Fitting a nanobody to a Neisseriaceae adhesin

How does a protein grip a surface where oily and charged groups lie side by side? This site on an adhesin from Neisseriaceae mixes aromatic rings and leucines with acidic and basic side chains, across strands and loops. Covering a nonpolar group is generally favorable, but taking water away from a charge is costly unless a partner replaces it.

The target sequence: MNIKILLISALFLSGTAFSAPIDKDTLFYCQFNNGKQVRIEQHGDKIRYRFGKNLARPELAFEQPANQVFRNYLTPLLDDNQRREIIEIYLRNGSASYVATVTSTIGKPEYTLSAENADTKHIMTCKERGAFVNLRMALDLMPVLLDTY

The starting binder, a nanobody of 125 residues: EVQLVESGGGLVQPGGSLRLSCAASGVTFDNYAMGWFRQAPGKGREFVATHVRIWNIGRTNYADSVKGRFTISRDNAGNSVYLQMNSLRAEDTAVYYCLFVKGGFTKDASKYDYWGQGTQVTVSS

Co-folded model of the target and the binder:
Amino acid sequence: MNIKILLISALFLSGTAFSAPIDKDTLFYCQFNNGKQVRIEQHGDKIRYRFGKNLARPELAFEQPANQVFRNYLTPLLDDNQRREIIEIYLRNGSASYVATVTSTIGKPEYTLSAENADTKHIMTCKERGAFVNLRMALDLMPVLLDTY
Amino acid sequence: EVQLVESGGGLVQPGGSLRLSCAASGVTFDNYAMGWFRQAPGKGREFVATHVRIWNIGRTNYADSVKGRFTISRDNAGNSVYLQMNSLRAEDTAVYYCLFVKGGFTKDASKYDYWGQGTQVTVSS
């Protein structure tokens, strides 16, 4: 097995910006307890999803047109007679579906990311610190499937 | 064009159960909502329950008055939905209408122009 080691002369460019995990295009960002991150963002007329320990070299990345990202808005009544606000967005990559969820009650919001199909749901709960969600601005770009208002 | 067939209504005593069915045919896509409205005598149509399909995912929502008593489900092999109605009360007496919606489902019945015949549910001693 022949391994060529390319010596790349690194030109250090002053002012080379590393893309911040949160900016004006960020719809959903968080870190998980396993050290992985997710960033969902507007990228032109598309929605971009990136997931992994290093978002510059993500373990999973894909884009889809914003008009193919579906949304739900729900206000279910809980067992304690508190009304919860739930905002979800749905992205697809091949046969896998990914759901970013914001759940708000009196108190603090909860943010989750799930990978789902008909038979299984794998949920990761965001760390509260450093999480950022601005799904309300993007909801006008996405077709609604359910609206309780 | 999607066609709907509603069934399963009938007469039942308070505390009893019924299962309504809505069979959809002609569905060629995997993002839609199916839901139930009901109309009691002398009243407008009101939202009961909905099942939203998003590819291979389902989400459900219920009117507050039926939550915990009614369960909506979808046939995994088809595009039929079912409304299991338990602990029925006299105030559940109504004609029940099924809807199929591609795009946004809303609880506001005035947004929909076309209704089938529905299926009568009567809860009486």
């Amino acid at each position: 097995m022949n391994i060529k080691i390319l010596l790349i002369s690194a030109l250090f460019l002053s002012g080379t910006a590393f893309s911040a995990p949160i900016d004006k295009d960020t719809l959903f960002y968080c870190q998980f307890n396993n050290g992985k991150q997710v960033r969902i963002e507007q990228h032109g007329d598309k929605i971009r999803y990136r997931f992994g320990k290093n978002l510059a070299r993500p373990e999973l990345a894909f884009e889809q047109p914003a008009n193919q990202v579906f949304r739900n808005y729900l206000t279910p009544l809980l067992d304690d007679n508190q009304r919860r606000e739930i905002i979800e967005i749905y992205l697809r990559n091949g046969s896998a579906s990914y759901v970013a969820t914001v759940t708000s009650t009196i108190g603090k919001p909860e943010y989750t990311l799930s990978a789902e199909n008909a038979d299984t749901k794998h949920i990761m709960t965001c760390k509260e610190r450093g999480a950022f969600v601005n799904l309300r601005m993007a909801l006008d770009l996405m077709p609604v499937l359910l609206d309780t208002y | 064009e999607v066609q709907l067939v509603e069934s399963g209504g009938g007469l039942v005593q308070p505390g009893g159960s019924l299962r309504l069915s809505c069979a959809a045919s002609g569905v060629t896509f995997d993002n839609y909502a199916m839901g139930w409205f009901r109309q009691a005598p002398g009243k407008g149509r009101e939202f009961v329950a909905t099942h939203v399909r998003i590819w291979n995912i389902g989400r459900t929502n219920y009117a507050d008055s039926v939550k915990g008593r009614f369960t909506i489900s979808r046939d995994n092999a088809g595009n039929s939905v079912y409304l299991q109605m338990n602990s029925l009360r006299a105030e559940d007496t109504a004609v029940y209408y099924c809807l199929f919606v591609k795009g946004g489902f809303t609880k506001d019945a005035s947004k929909y122009d076309y209704w089938g015949q529905g299926t009568q549910v009567t809860v009486s001693s």

All the structures and outcomes here are computed predictions, and none comes from an experiment. Numbering runs sequentially along each chain and follows no antibody scheme. Mutations are always in the binder, and each mutant is made from, and compared with, the best design so far.

Q: In the binder's CDR2 loop, V52 rests on target L145 and L146, and I57 on target Y90, S97 and E116. In CDR3, K107 meets target T148. What does V52M+I57V+K107R do?

A: The predicted effect is negative, so we keep the starting design. M52 holds only target L146, V57 loses target S97, and R107 hydrogen-bonds to target Y149. Binder N56 gains hydrogen bonds, but CDR3 loses its backbone bonds to target V144 and L145, which may outweigh the gains.

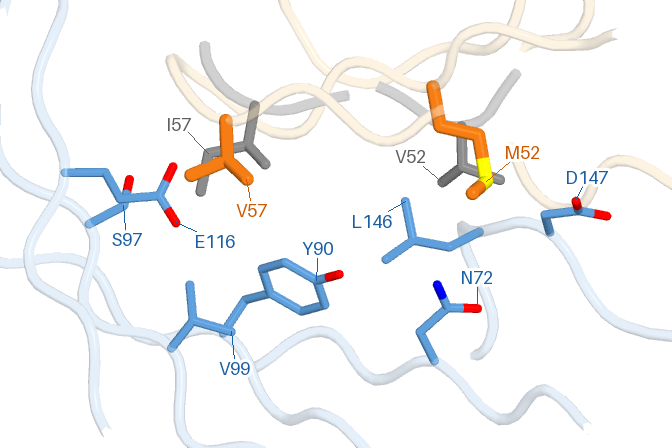
I57V and V52M are shown near target Y90, S97, E116 and L146, with old side chains gray, new ones orange and target residues blue. In every panel, a dashed line is a polar contact in that particular model; the discussion ignores those that don't recur across predictions.

Q: R53 in CDR2 only grazes target L145, while I57 lies against target Y90, S97 and E116. How does R53V+I57N fare?

A: It has a strongly negative predicted effect. No reliable binding arrangement emerges, so there are no contacts to inspect. A polar amide may be a poor substitute for isoleucine against an aromatic ring, though R53V could also contribute.

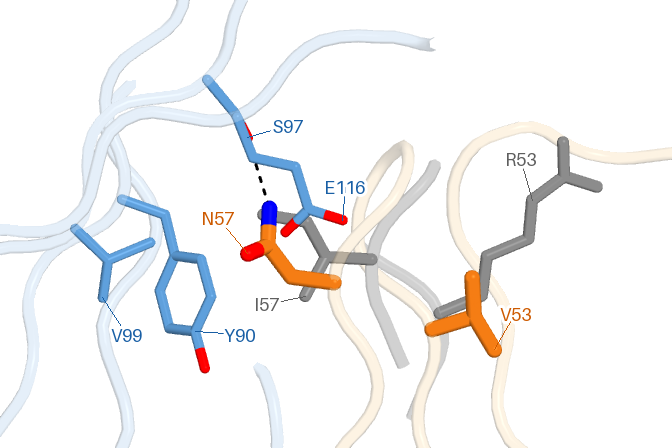
I57N and R53V are shown with target Y90, S97, V99 and E116.

Q: Take V52, on target L145 and L146, and I57, on target Y90, S97 and E116. What about V52D+I57L?

A: The predicted effect is again strongly negative, and the binder cannot be placed with confidence. Burying a carboxylate against leucines is a plausible cost, but we cannot separate it from the altered branching at 57.

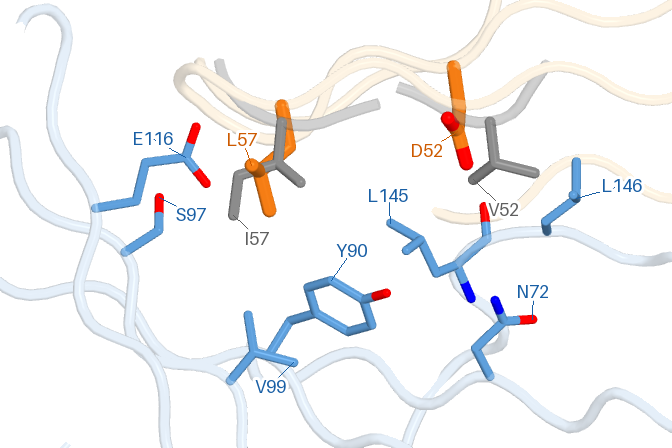
I57L and V52D appear with target Y90, E116, L145 and L146.

Q: F29 in CDR1 has no lasting target contact, R53 brushes target L145, and G103 in CDR3 skims target V144 and L145. What follows from F29S+R53S+G103Y?

A: The predicted effect is about neutral, and the mutations are not kept. Y103 settles against target F70, P143 and L145, and framework K67 reaches target L77, while the serines add no contacts. Binder D30 loses its salt bridge to target R92, so gains and losses may cancel.

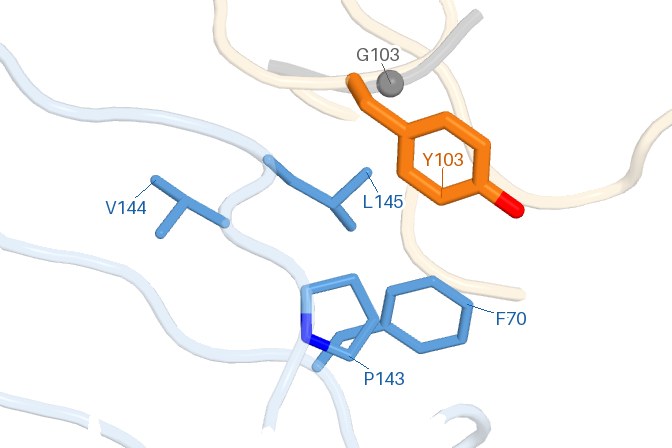
G103Y is shown beside target F70, P143, V144 and L145.

Q: W55 in CDR2 spans target F70, Y90, L91, R92 and S97. F105 in CDR3 leans on target L146 and pairs its backbone with target L145 and D147. What happens with W55Y+F105V?

A: The predicted effect is negative by a wide margin, with no trustworthy model of the complex. Both side chains shrink and may leave surface uncovered, but either could be responsible.

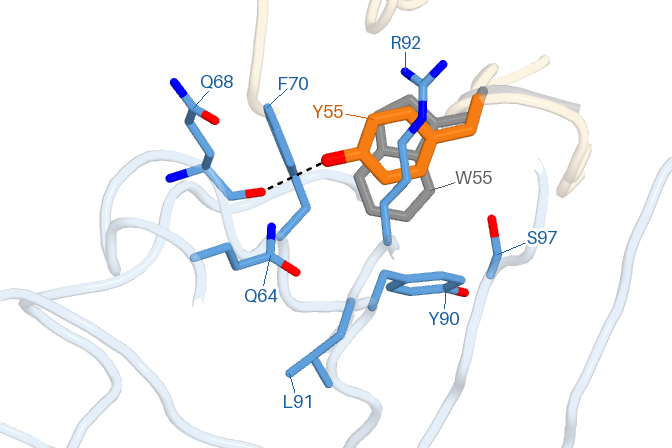
W55Y is shown with target F70, Y90, L91, R92 and S97.

Q: V52 and F105 both lie on target L146. V52 also touches target L145, and the F105 backbone bonds to target L145 and D147. Where does V52W+F105P take us?

A: To a negative predicted effect. W52 touches only target L146, and P105 rests on target Y149. The backbone pairing at 104 and 105 disappears, as does the salt bridge from binder R59 to target E88. Proline has no amide hydrogen to donate, which likely explains part of this, and the bulk of tryptophan may add to it.

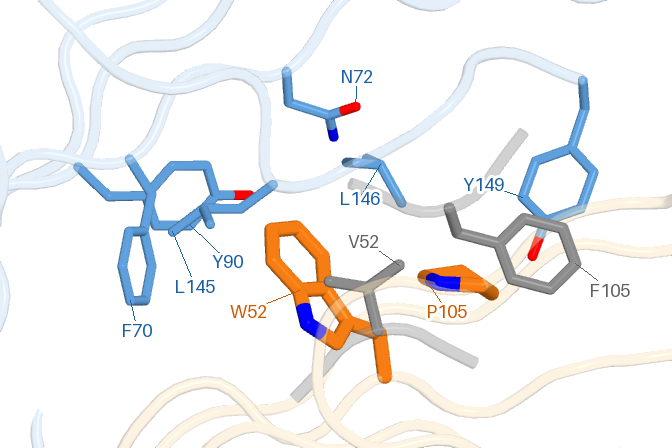
V52W and F105P appear among target N72, L145, L146 and Y149.

Q: A33 in CDR1 hardly reaches target L145, and G103 is just as lightly engaged with target V144 and L145. What do you expect of A33S+G103Y?

A: The predicted effect is strongly negative. S33 remains marginal, Y103 engages only target F70, and binder D30 loses target R92. That bridge also vanishes in the neutral mutant carrying G103Y, so the contacts do not readily explain so large a drop.

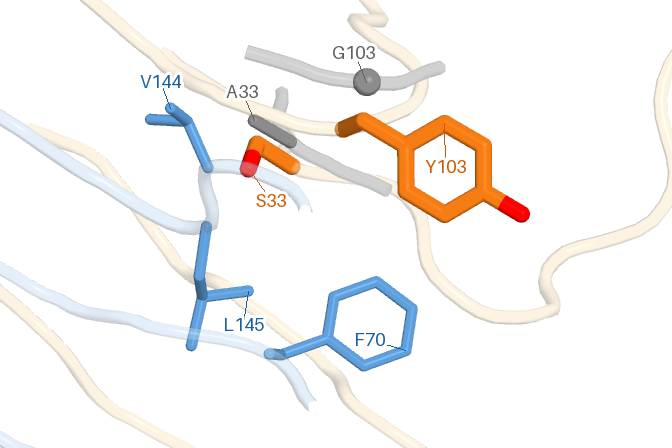
G103Y and A33S are shown near target F70, V144 and L145.

Q: R59 in CDR2 forms salt bridges with target E88 and E116, and both touches and hydrogen-bonds to target Y90. W55 covers the patch around target F70 and Y90, and R53 grazes target L145. What comes of R53N+W55Q+R59A?

A: A large negative predicted effect, with no dependable placement of the binder. Removing a broad ring and a charged partner together probably strips CDR2 of much of its hold.

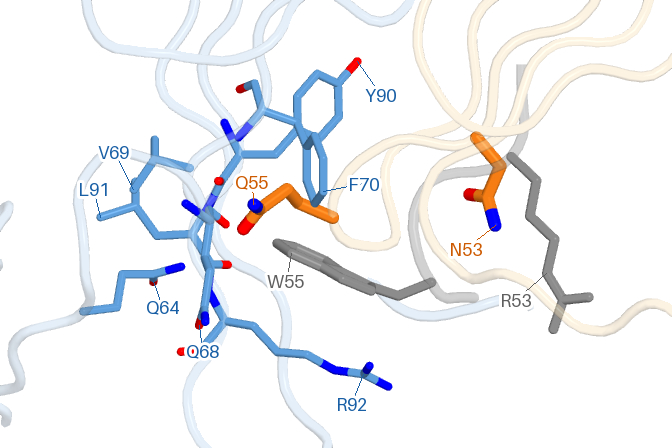
W55Q and R53N, laid onto the earlier design's pose, are shown with target F70, Y90, L91 and R92.

Q: D30 in CDR1 pairs its charge with target R92, which W55 also touches, along with target F70, Y90, L91 and S97. How does D30G+W55F compare?

A: Its predicted effect is strongly negative. G30 makes no stable contact, and F55 keeps the tryptophan's partners except target S97. Binder N56 gains a hydrogen bond to the backbone of target S95, apparently too little to offset the lost bridge and smaller ring.

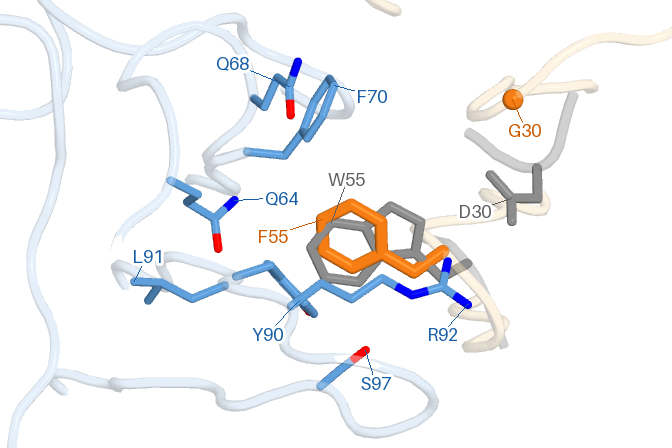
W55F and D30G appear with target F70, Y90, R92 and S97.

Q: I54 in CDR2 nestles among target F70, Y90 and L145, and F105 runs along target L145 to D147. What does I54T+F105W bring?

A: The predicted effect is sharply negative, and the binding geometry is uncertain. Threonine may be too polar for that nonpolar cluster, or tryptophan too large at 105.

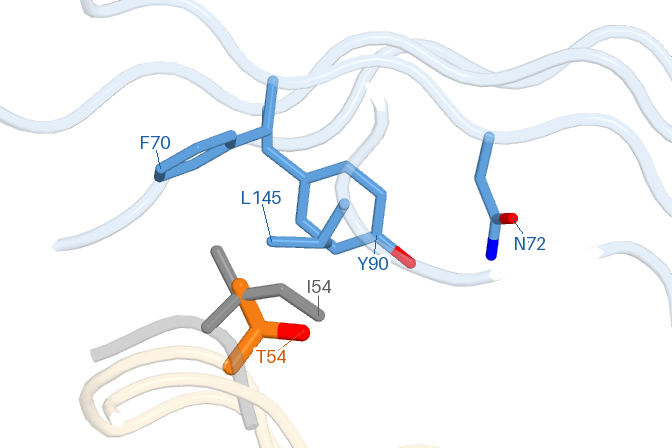
I54T is shown with target F70, N72, Y90 and L145.

Q: Still in the starting design, G103 skims target V144 and L145, while S110, also in CDR3, has no regular partner. What about G103Y+S110T?

A: The predicted effect is positive, and this becomes the best design so far. Y103 lies against target P143 and L145, T110 makes no steady contact, and binder I54 loses target F70. The ring plausibly fills space that glycine leaves open, but its mixed results show that the accompanying mutations matter.

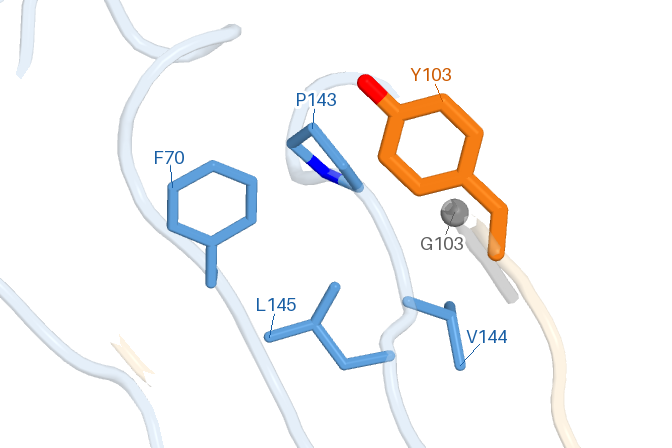
G103Y appears next to target F70, P143, V144 and L145.

Q: N31 in CDR1 now touches target F70 and L145, N56 in CDR2 brushes target A118, and G104 in CDR3 shares a backbone hydrogen bond with target V144. What does N31V+N56I+G104P do?

A: It has a positive predicted effect, and all three mutations carry forward. V31 keeps target F70, I56 lies on target E116 and N117, and P104 gives up the hydrogen bond. Binder I57 picks up target S97, and binder Y103 picks up target F70. Binder R59 loses its bridge to target E116 but also escapes the like charge of target K121. Added nonpolar packing may more than repay the lost polar bonds.

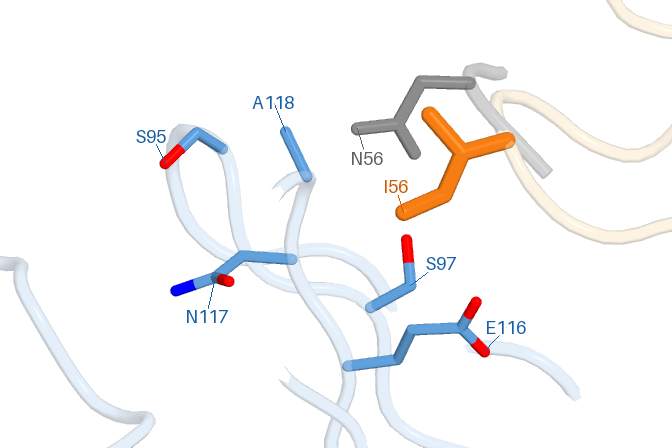
N56I is shown near target S95, S97, E116, N117 and A118.

Q: I54 now sits on target Y90 and L145, and Y103 on target F70, P143 and L145. How does I54V+Y103G turn out?

A: The predicted effect is strongly negative, so neither mutation stays. V54 touches target F70 and Y90 but not L145, and G103 has no lasting contact. Both positions withdraw from target L145, which suggests that covering it matters.

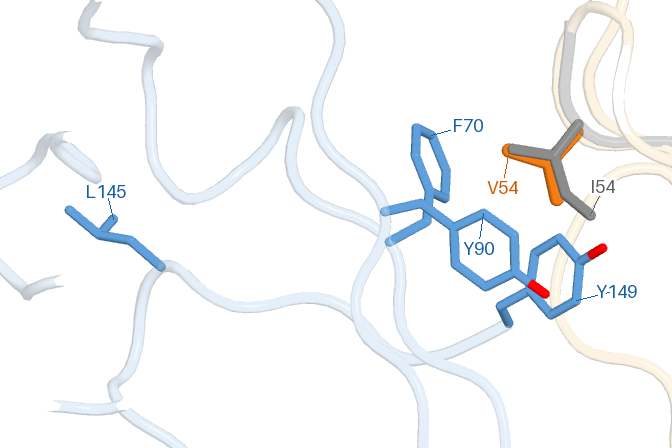
I54V is shown with target F70, Y90, L145 and Y149.

Q: V31 rests on target F70, and I54 on target Y90 and L145. What would you guess for V31I+I54N?

A: The predicted effect is large and negative, with no convincing bound arrangement. As with threonine, a polar group at 54 may suit these neighbors poorly, although crowding at 31 is also possible.

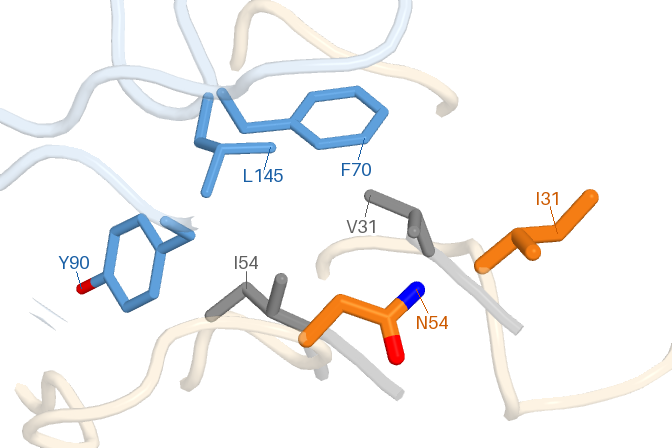
I54N and V31I, laid onto the earlier design's pose, appear with target F70, Y90 and L145.

Q: V52 contacts target L145 and L146, and K107 now only grazes target D147. What happens with V52M+K107R?

A: Here the predicted effect is positive, and both mutations are kept. M52 holds both leucines, while R107 merely brushes target L146 and D147. Binder P104 settles onto target V144, and framework N61 leaves target L74. Flexible methionine may fit the leucines more closely. The first mutant also carries this pair, so its setback could reflect I57V or the different surrounding sequence.

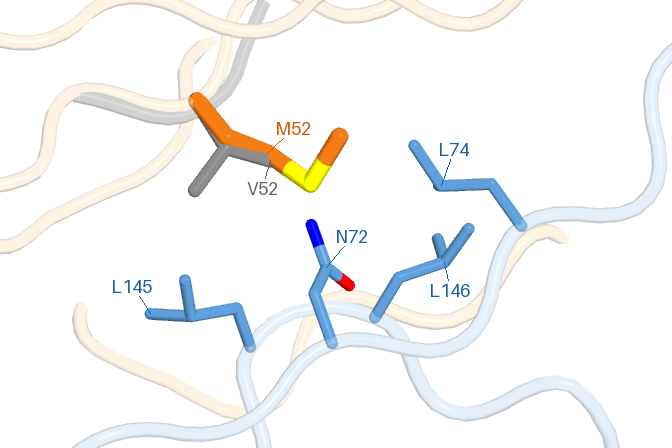
V52M is shown among target N72, L74, L145 and L146.

Q: W55 still spans target F70, Y90, L91, R92 and S97, and I56 meets target E116 and N117. What is the result of W55M+I56G?

A: A strongly negative predicted effect, and the mutant is set aside. M55 loses target L91 and meets target S97 through a backbone hydrogen bond, while G56 makes no steady contact. Binder R59 also comes off target Y90. Thinner packing across CDR2 is the likely cause.

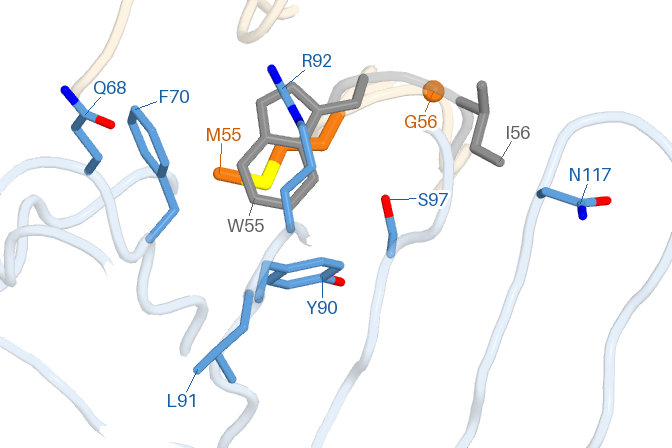
W55M and I56G appear with target F70, Y90, R92, S97 and N117.

Q: I54 touches target Y90 and L145, and Y103 covers target F70, P143 and L145. How does I54N+Y103W fare?

A: The predicted effect is strongly negative, and no binding mode can be assigned with confidence. Asparagine at 54 is again a suspect, so we cannot judge tryptophan at 103 on its own.

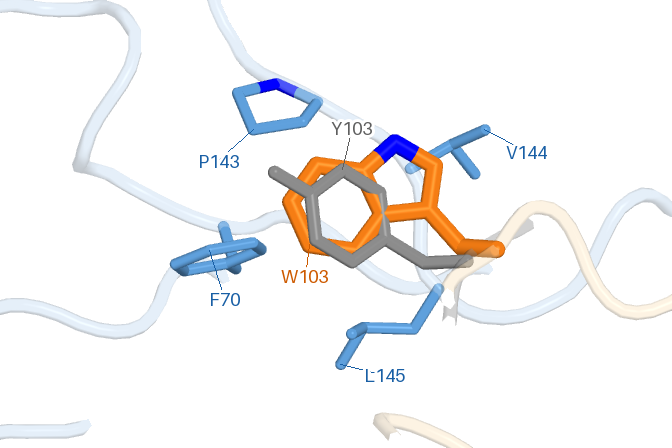
Y103W, laid onto the earlier design's pose, is shown with target F70, P143, V144 and L145.

The best design overall carries N31V+V52M+N56I+G103Y+G104P+K107R+S110T. Relative to the start, the predicted effect is strongly positive, and the interface is modelled with confidence.

Its sequence: EVQLVESGGGLVQPGGSLRLSCAASGVTFDVYAMGWFRQAPGKGREFVATHMRIWIIGRTNYADSVKGRFTISRDNAGNSVYLQMNSLRAEDTAVYYCLFVKYPFTRDATKYDYWGQGTQVTVSS

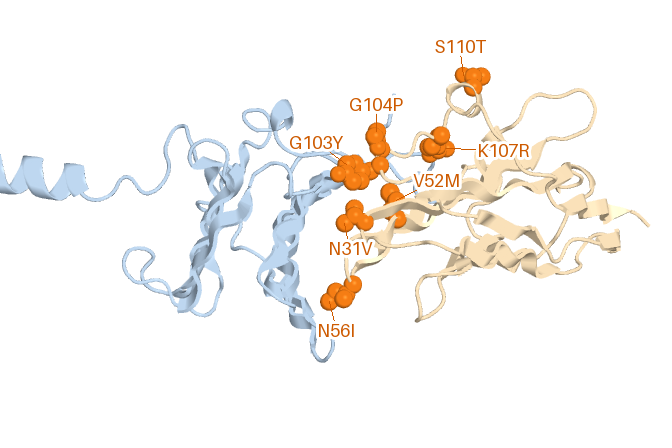
The whole final complex shows the target in pale blue and the binder in pale orange, with side chains that differ from the start as orange spheres.

So what does this target want from a binder? Since the mutations come in groups, each preference is an inference. The predictions favor a nonpolar core over target F70, Y90, L145 and L146, with isoleucine at binder position 54, tryptophan at 55, flexible methionine at 52 and tyrosine at 103. Aliphatic side chains at 31, 56 and 57 extend it. In CDR3, they favor F105 with its backbone paired to target L145 and D147, and accept proline at 104. Around the core they retain complementary charges: binder D30 with target R92, binder R59 with target E88, and framework D64 and K67 with target R83 and D79, respectively.

The predictions disfavor mutants with smaller or more polar residues at 54, smaller replacements for tryptophan at 55, aspartate or tryptophan at 52, or proline at 105. No mutant that replaces I57 or F105 comes out ahead, so they favor keeping both while adding nonpolar contact at the edges of the core.